# Fitting a nanobody to a phage tail protein

The site on this phage tail protein posed a problem of mixed chemistry. Aromatic and aliphatic side chains lay among charges and exposed backbone, so a binder had to cover greasy surface without leaving polar groups buried and unpaired. Every structure and binding effect described here came from computation rather than experiment.

Target sequence: MAKTCTTSEGDLLDTLCQHYYGHLTGTVEAVLDANQGLANEAQPFRAGVRILLPELPMTASETLQLWD

Starting nanobody: EVQLVESGGGLVQAGGSLRLSCAASGFTLSDYLTYWYRQAPGKQRVVVASINIFSNTDYSNSVKGRFTISRDNAKNTVYLQMNSLKPEDTAVYYCARSDPDGGLGGLHWGQGTQVTVSS

Computed backbone of the complex, before any changes:
């Protein structure tokens, strides 16, 4: 099941993935694959970009906290 | 207003169990990565468990196999089931929500609930 988010001005895709998934293993790639044309959007993002957040396979994650 | 309110802490003998609750208001809990942190006396807060927007969970090595994080979306509440408690688990336990829009510290914190494990 997918979820969506909407960017704020200055967001970076890897930072968003860290915030929603809790890790970066395969997450940025999965989000780019799920969002037509997102790879062509300039980063940092403008506010208001809608991003589909796909569910990853459960075996893909190795989670440590980068934000403590 | 974003609020996180922890409950369920208390005094328990070593080997015992407790279940902590974190009730969220002002936002939908399943839209965010949620953590349990703990802070032992004189120590820094450290993460013990997390649950992401897809219900994938992770644990620190010190609690893996003993603690279980879970979420009840209908009650907008996250839980920490703590089994086989040890004196070193004594701490204030905090619920925290990720803040993907930035802001100071990158987390929204609850007030904390004290867990004391006696030997």
């Amino acid at each position: 099941m997918a979820k969506t988010c909407t960017t704020s001005e200055g967001d970076l895709l890897d930072t968003l993935c860290q915030h929603y998934y809790g890790h970066l293993t395969g997450t940025v790639e999965a989000v780019l694959d799920a969002n037509q044309g997102l790879a062509n959007e300039a980063q940092p993002f403008r506010a208001g970009v809608r991003i589909l957040l796909p569910e990853l396979p459960m075996t893909a994650s190795e989670t440590l906290q980068l934000w403590d | 207003e974003v609020q996180l309110v922890e409950s369920g802490g208390g005094l328990v003998q070593a080997g015992g169990s407790l279940r902590l609750s974190c009730a969220a208001s002002g936002f939908t809990l399943s839209d965010y990565l949620t953590y349990w942190y703990r802070q032992a006396p004189g120590k820094q807060r450290v993460v013990v468990a997390s649950i992401n927007i897809f219900s994938n969970t992770d644990y620190s090595n010190s609690v893996k196999g003993r603690f279980t994080i879970s979420r009840d979306n209908a009650k907008n509440t996250v839980y920490l089931q703590m089994n086989s408690l040890k004196p070193e688990d004594t701490a204030v336990y905090y619920c925290a929500r990720s803040d993907p829009d930035g802001g100071l510290g990158g987390l929204h914190w609850g007030q904390g609930t004290q867990v004391t494990v006696s030997s």

Numbering runs sequentially along each chain rather than by an antibody scheme. At the start, the binder's CDR1 met target K3, H19 and G22, while CDR2 lay against target K3, Y20, Y21 and the stretch around L53. CDR3 reached target H19, Y20 and S8. Each round applied its swaps to the working design, the best nanobody so far.

## Round 1: D31N

D31N in CDR1 was predicted to be harmless but no improvement, and was not kept. The neutral amide gave up a salt bridge to target K3, while the backbone of binder G103 gained a hydrogen bond to target H19, perhaps in compensation.

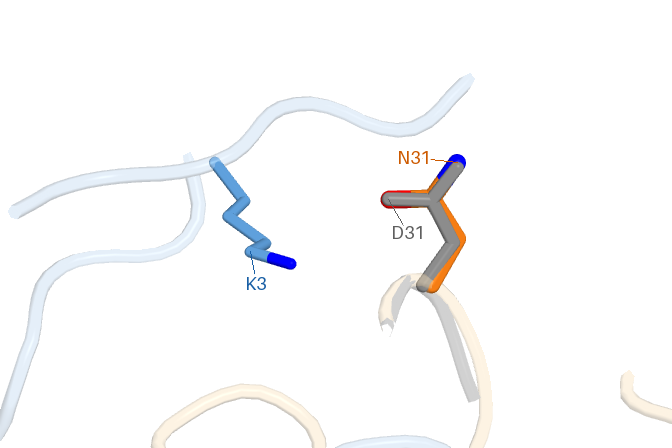
D31N beside target K3, with the old side chain gray, the new one orange and the target blue. Only one of the repeated predictions is pictured each time, with dashes for its possible hydrogen bonds; the description keeps to bonds found in a majority of the models.

## Round 2: P100F

P100F in CDR3 underperformed in silico. The proline had rested against target H19 and Y20, and the variant could not be placed reliably. The large ring may have fitted poorly against that helix.

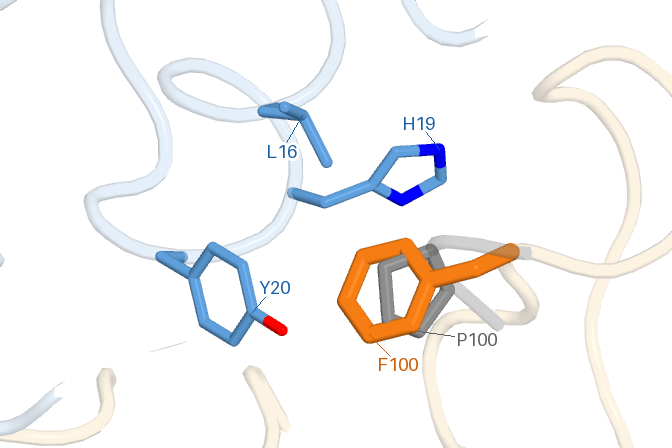
P100F with target L16, H19 and Y20.

## Round 3: L33F, D58A, D101M, L104S

Together, L33F, D58A, D101M and L104S were computed to be strongly unfavorable. Binder L33 had touched target H19 and G22, and binder D101 had made a hydrogen bond to target S8. With no trustworthy pose, the cause remained open.

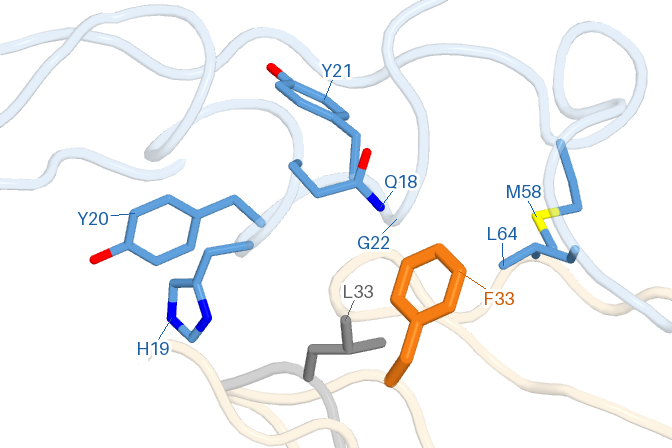
L33F near target H19, G22 and M58.

## Round 4: P100G

P100G was predicted to be very harmful, leaving no dependable binding geometry. Glycine removed both the ring that met target H19 and Y20 and proline's restraint on the backbone. Either loss could have unsettled CDR3.

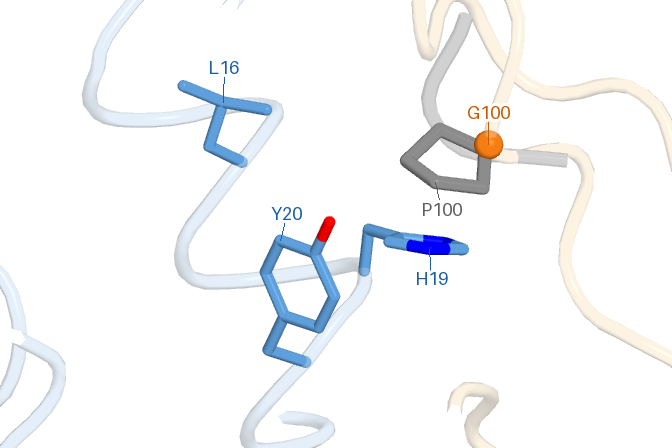
P100G beside target L16, H19 and Y20.

## Round 5: L33D, P100L, D101E, L104S

The set L33D, P100L, D101E and L104S underperformed badly in silico. No convincing complex emerged. Putting a carboxylate where binder L33 had covered target H19 and G22 was plausibly costly, though that swap was not isolated.

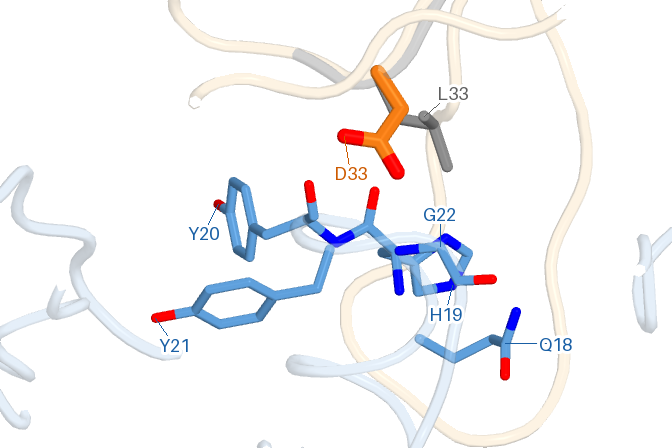
L33D laid onto the earlier pose, near target H19 and G22.

## Round 6: L29D, L33N, N56I, D58A

Combining L29D, L33N, N56I and D58A was computed to be highly unfavorable, and the pose was uncertain. Of the replaced residues, only L33 had made substantial target contact, so its change to a polar amide was one suspect.

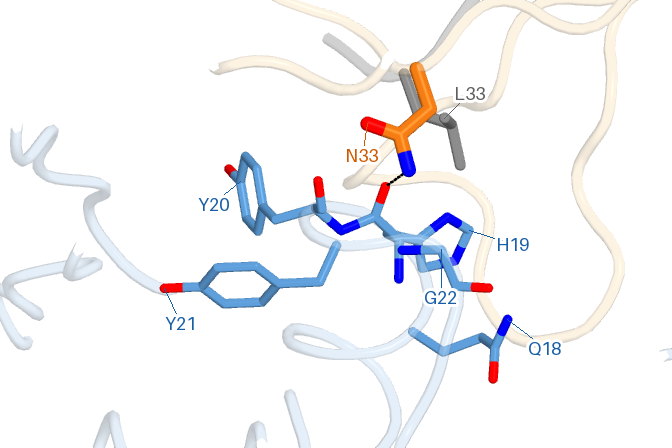
L33N with target Q18 through G22.

## Round 7: S50F

S50F in CDR2 outperformed the starting nanobody in silico. Serine had made no lasting contact, whereas phenylalanine reached target G22 and L64, probably burying nonpolar surface that the short hydroxyl side chain could not. This became the working design.

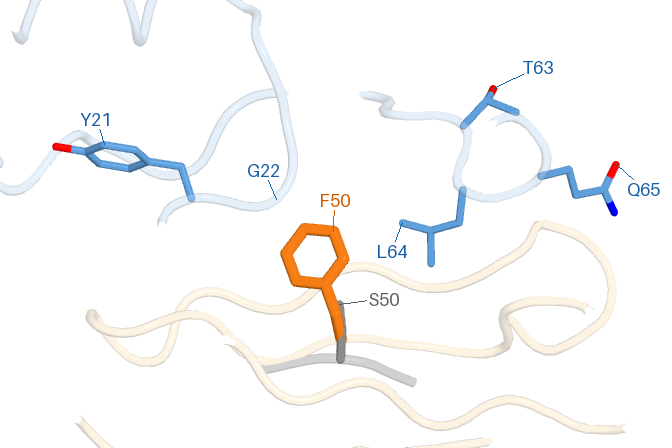
S50F among target G22, T63 and L64.

## Round 8: P100L, G106L

The CDR3 pair P100L and G106L was predicted to be harmful. Binder L100 added target L16 to proline's contacts, but L106 found no steady partner. Hydrogen bonds from binder S98 to the target H19 backbone and from binder D101 to target S8 disappeared, possibly outweighing the added packing.

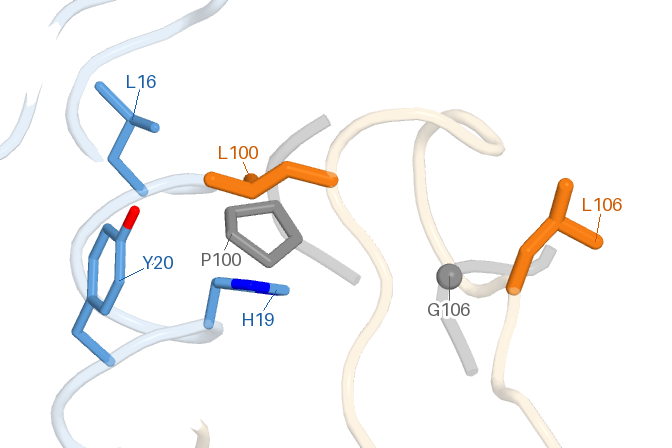
P100L and G106L with target L16, H19 and Y20.

## Round 9: Y35L, N56Q

Y35L in CDR1 and N56Q in CDR2 were computed to be strongly favorable, and both were carried forward. Tyrosine had only grazed target Q18, whereas the smaller leucine settled against target W67. The longer glutamine kept asparagine's contact with target M58 and reached the target L56 backbone with a hydrogen bond.

Binder L33 also met target W67, framework Y37 hydrogen-bonded to that residue's backbone, and binder F50 gained target M58. Removing the tyrosine may have made room for the tryptophan, although neither swap was tried alone.

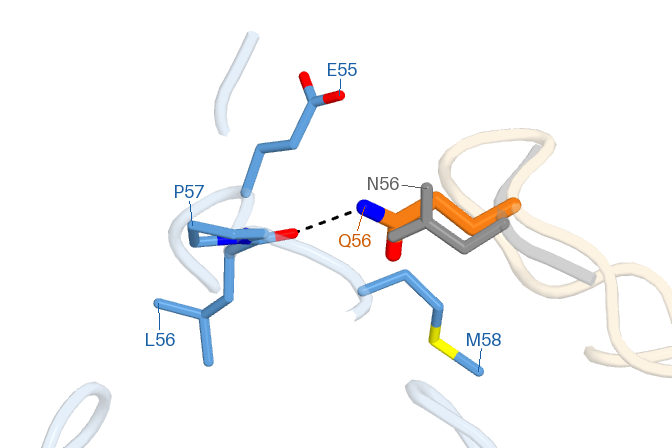
N56Q beside target E55 through M58.

## Round 10: F54R, T57L, D99N, P100Y

F54R, T57L, D99N and P100Y underperformed by a wide margin in silico, with no reliable pose. Binder F54 had occupied a largely nonpolar patch around target Y21, L53 and P54, probably a poor home for arginine. P100Y also put an aromatic ring where one had fared poorly before.

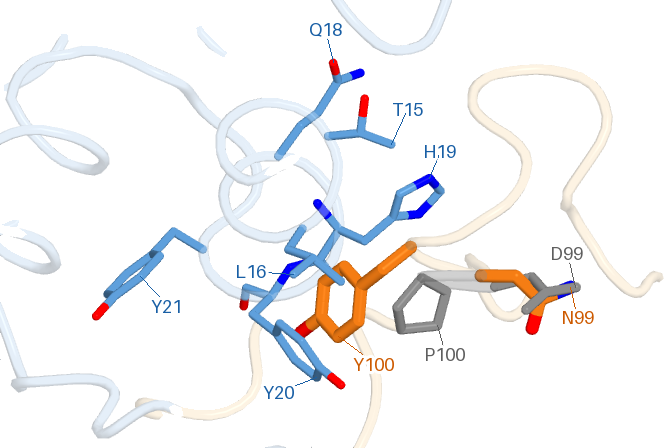
P100Y and D99N laid onto the earlier pose, near target H19 and Y20.

## Round 11: F50S, P100L, L104S, L107D

As a group, F50S, P100L, L104S and L107D were predicted to be very harmful. Binder L100 still met the target, but the new polar residues surrendered their predecessors' contacts: F50's patch around target L64 and W67, L104's with target T15, and L107's with target W67. Binder L33, L35 and Y37 lost interactions with that tryptophan too, suggesting that its neighbors held it cooperatively.

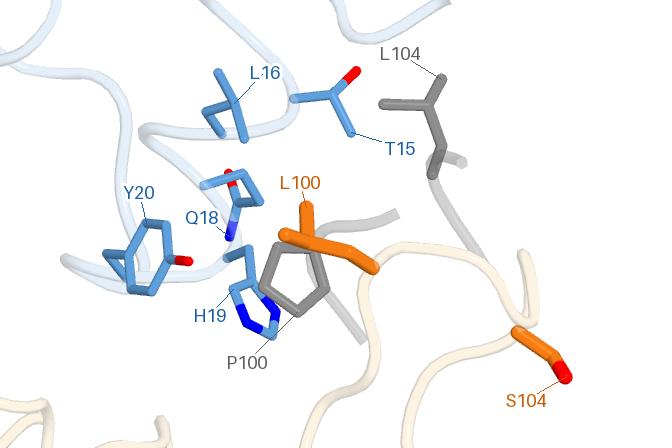
P100L and L104S near target T15, L16 and H19.

## Round 12: D58A, S98D, D99G, P100L

D58A, S98D, D99G and P100L were computed to be unfavorable. Binder D98 engaged target H19 and W67, but serine's bond to the H19 backbone was gone. So were the hydrogen bonds from binder D58, D99 and D101 to target T63, H19 and S8, respectively, which may explain the decline.

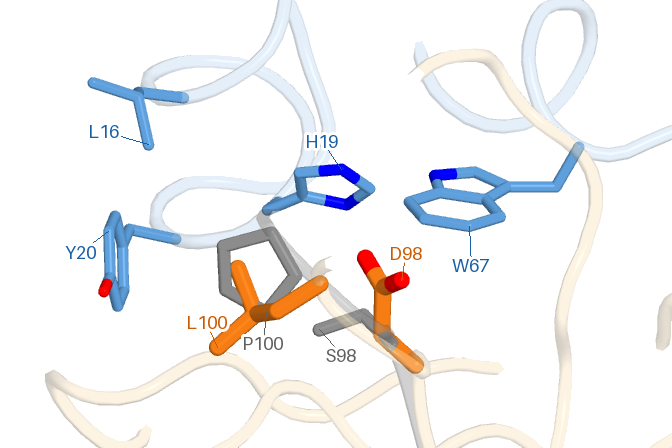
P100L and S98D with target H19, Y20 and W67.

## Round 13: D31Y, S98D, D99E, L104H

The variant with D31Y, S98D, D99E and L104H underperformed in silico. Binder D98 again reached target W67, but Y31 and E99 only brushed the target, and H104 lost leucine's contact with target T15. Hydrogen bonds to target K3 and S8 also vanished, so the cost seemed widely spread.

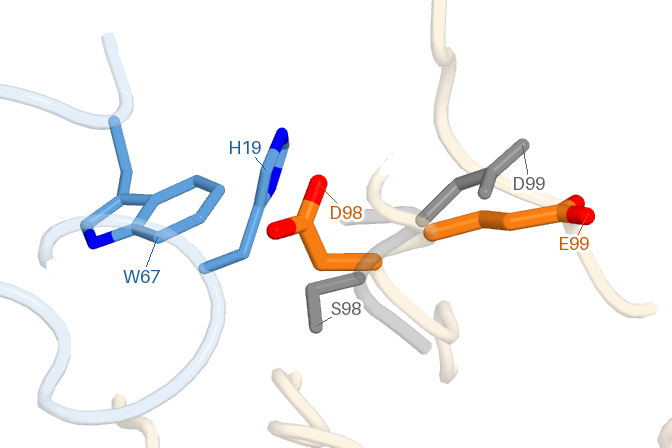
S98D and D99E beside target H19 and W67.

## Round 14: L35Y, I53L, P100L, D101Y

L35Y, I53L, P100L and D101Y were predicted to be severely harmful. The swaps restored a bulky ring where leucine had met target W67, and altered residues touching target K3, Y20 and S8. Without a credible pose, the contacts could not single out a cause.

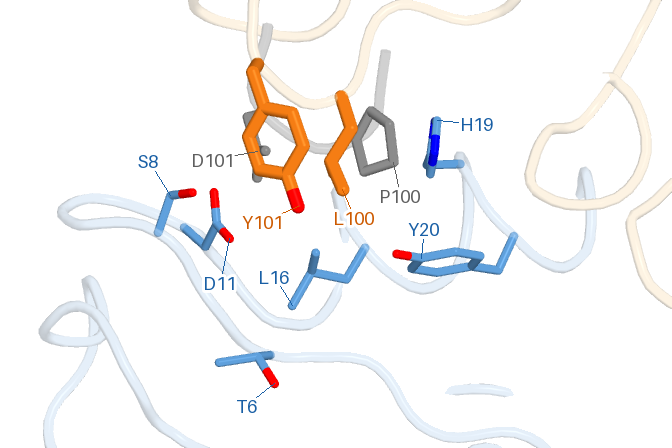
P100L and D101Y near target S8, D11 and H19.

## Round 15: F54R, P100Q, D101H, L104N

Introducing F54R, P100Q, D101H and L104N was computed to be very unfavorable, and no clear binding mode remained. Binder F54, P100 and L104 had all supplied nonpolar contact, and their polar replacements were presumably harder to bury.

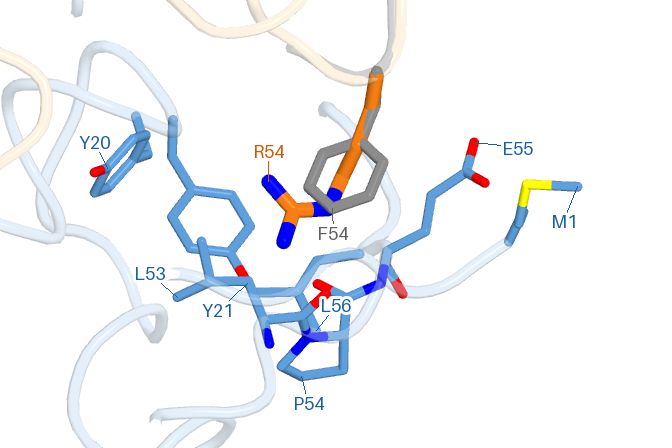
F54R laid onto the earlier pose, near target Y21, L53 and E55.

## Round 16: S55G, P100L

S55G with P100L underperformed in silico. Binder position 55 had no steady contact before or after. The leucine traded target Y20 for L16, while binder D101 lost its hydrogen bond to target S8, hinting at a shift in CDR3.

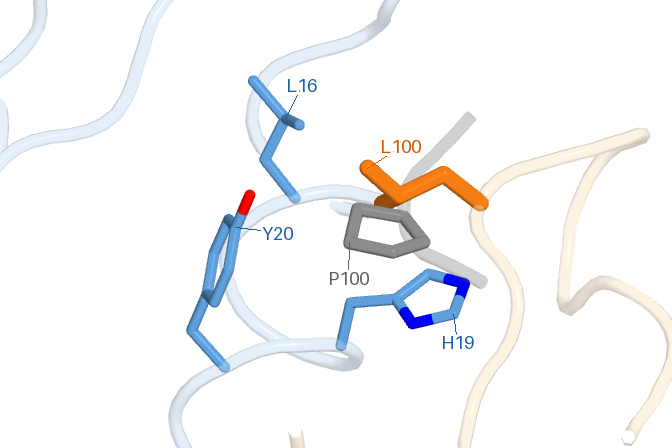
P100L against target L16, H19 and Y20.

## Round 17: F50I, F54N, D99Y, D101L

F50I, F54N, D99Y and D101L were predicted to be highly harmful, and the complex could not be modelled with confidence. Losing the broad contacts of both CDR2 phenylalanines was a likely contributor, though the replaced aspartates had also made hydrogen bonds to target H19 and S8.

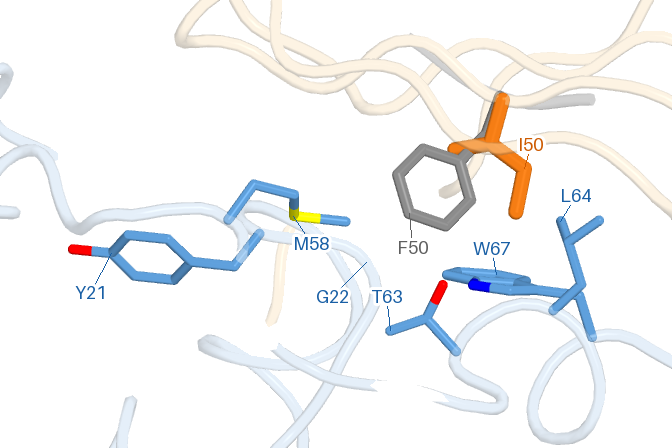
F50I laid onto the earlier pose, near target M58, L64 and W67.

## Round 18: F54W, S55G, P100L, G105L

F54W, S55G, P100L and G105L together outperformed the working design in silico, and all were kept. Tryptophan covered much of phenylalanine's patch, added target Y20 and hydrogen-bonded to the target M1 backbone. Binder L105 reached target Q18, H19 and W67, where glycine had made no steady contact, and binder L100 lay along target T15, L16 and H19.

Binder S98 gained a hydrogen bond to target H19, and binder G103 paired backbones with target G10, although backbone bonds to target K3 and Y20 were lost. Since S55G and P100L had underperformed as a pair, the predicted gain probably depended on F54W, G105L or both.

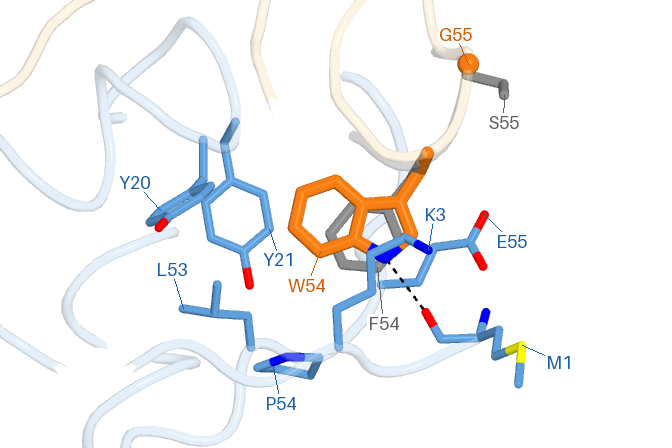
F54W and S55G with target M1, K3, Y21 and L53.

## Round 19: D31R, L35Y, L100V, L107V

D31R, L35Y, L100V and L107V were computed to be strongly unfavorable. Binder R31 stayed peripheral, and the shorter V100 retained only target H19. Binder positions 33, 35, 37 and 107 all lost target W67, which now lay against binder D58 and S60, apparently displaced from its pocket.

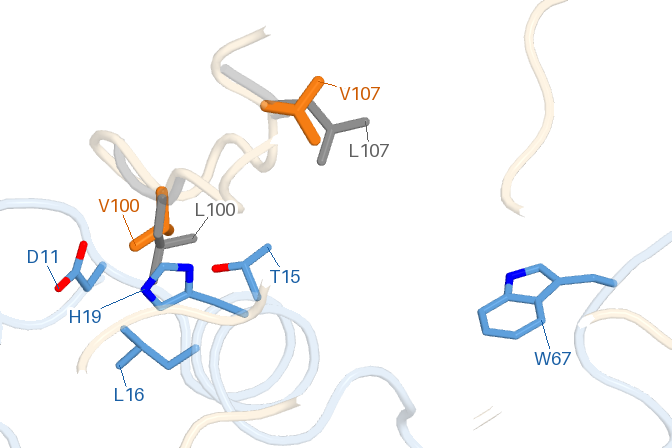
L100V and L107V near target L16, H19 and W67.

## The resulting design

The best design came from round 18 and far outperformed the start in silico. It carried Y35L, S50F, F54W, S55G, N56Q, P100L and G105L.

Final nanobody: EVQLVESGGGLVQAGGSLRLSCAASGFTLSDYLTLWYRQAPGKQRVVVAFINIWGQTDYSNSVKGRFTISRDNAKNTVYLQMNSLKPEDTAVYYCARSDLDGGLLGLHWGQGTQVTVSS

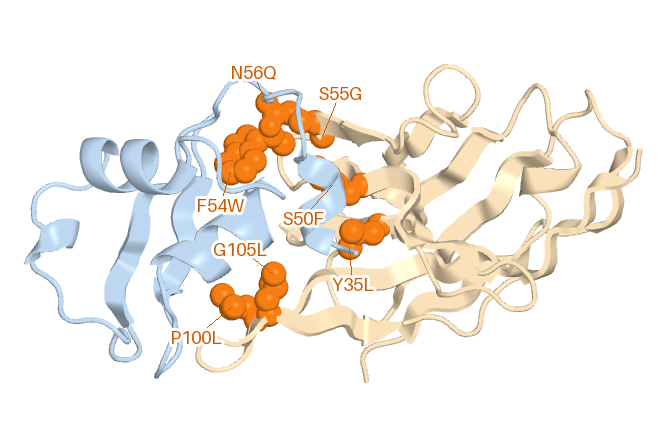
The final complex, with the target pale blue, the binder pale orange and the changed side chains as orange spheres.

## What the target wants from a binder

The predictions favored a hydrophobic pocket around target W67, lined by binder L33, L35, Y37, V47, F50, L105 and L107. Phenylalanine at binder position 50 was the only gain isolated by a single swap. At binder position 54 they favored a large aromatic against target Y21 and L53, flanked by the amides of binder N52 and Q56, which hydrogen-bonded to target backbone.

Along the helix bearing target H19, the models preferred a small hydrogen-bonding serine at binder position 98 and an aliphatic residue at 100. Proline served there, while leucine appeared in an improved design only alongside W54 and L105.

The clearest predicted liabilities were glycine or phenylalanine at binder position 100. With less certainty, because those swaps came in groups, the predictions also argued against restoring tyrosine at 35 and against polar or charged replacements for the binder's hydrophobic residues at 33, 50, 54 and 107.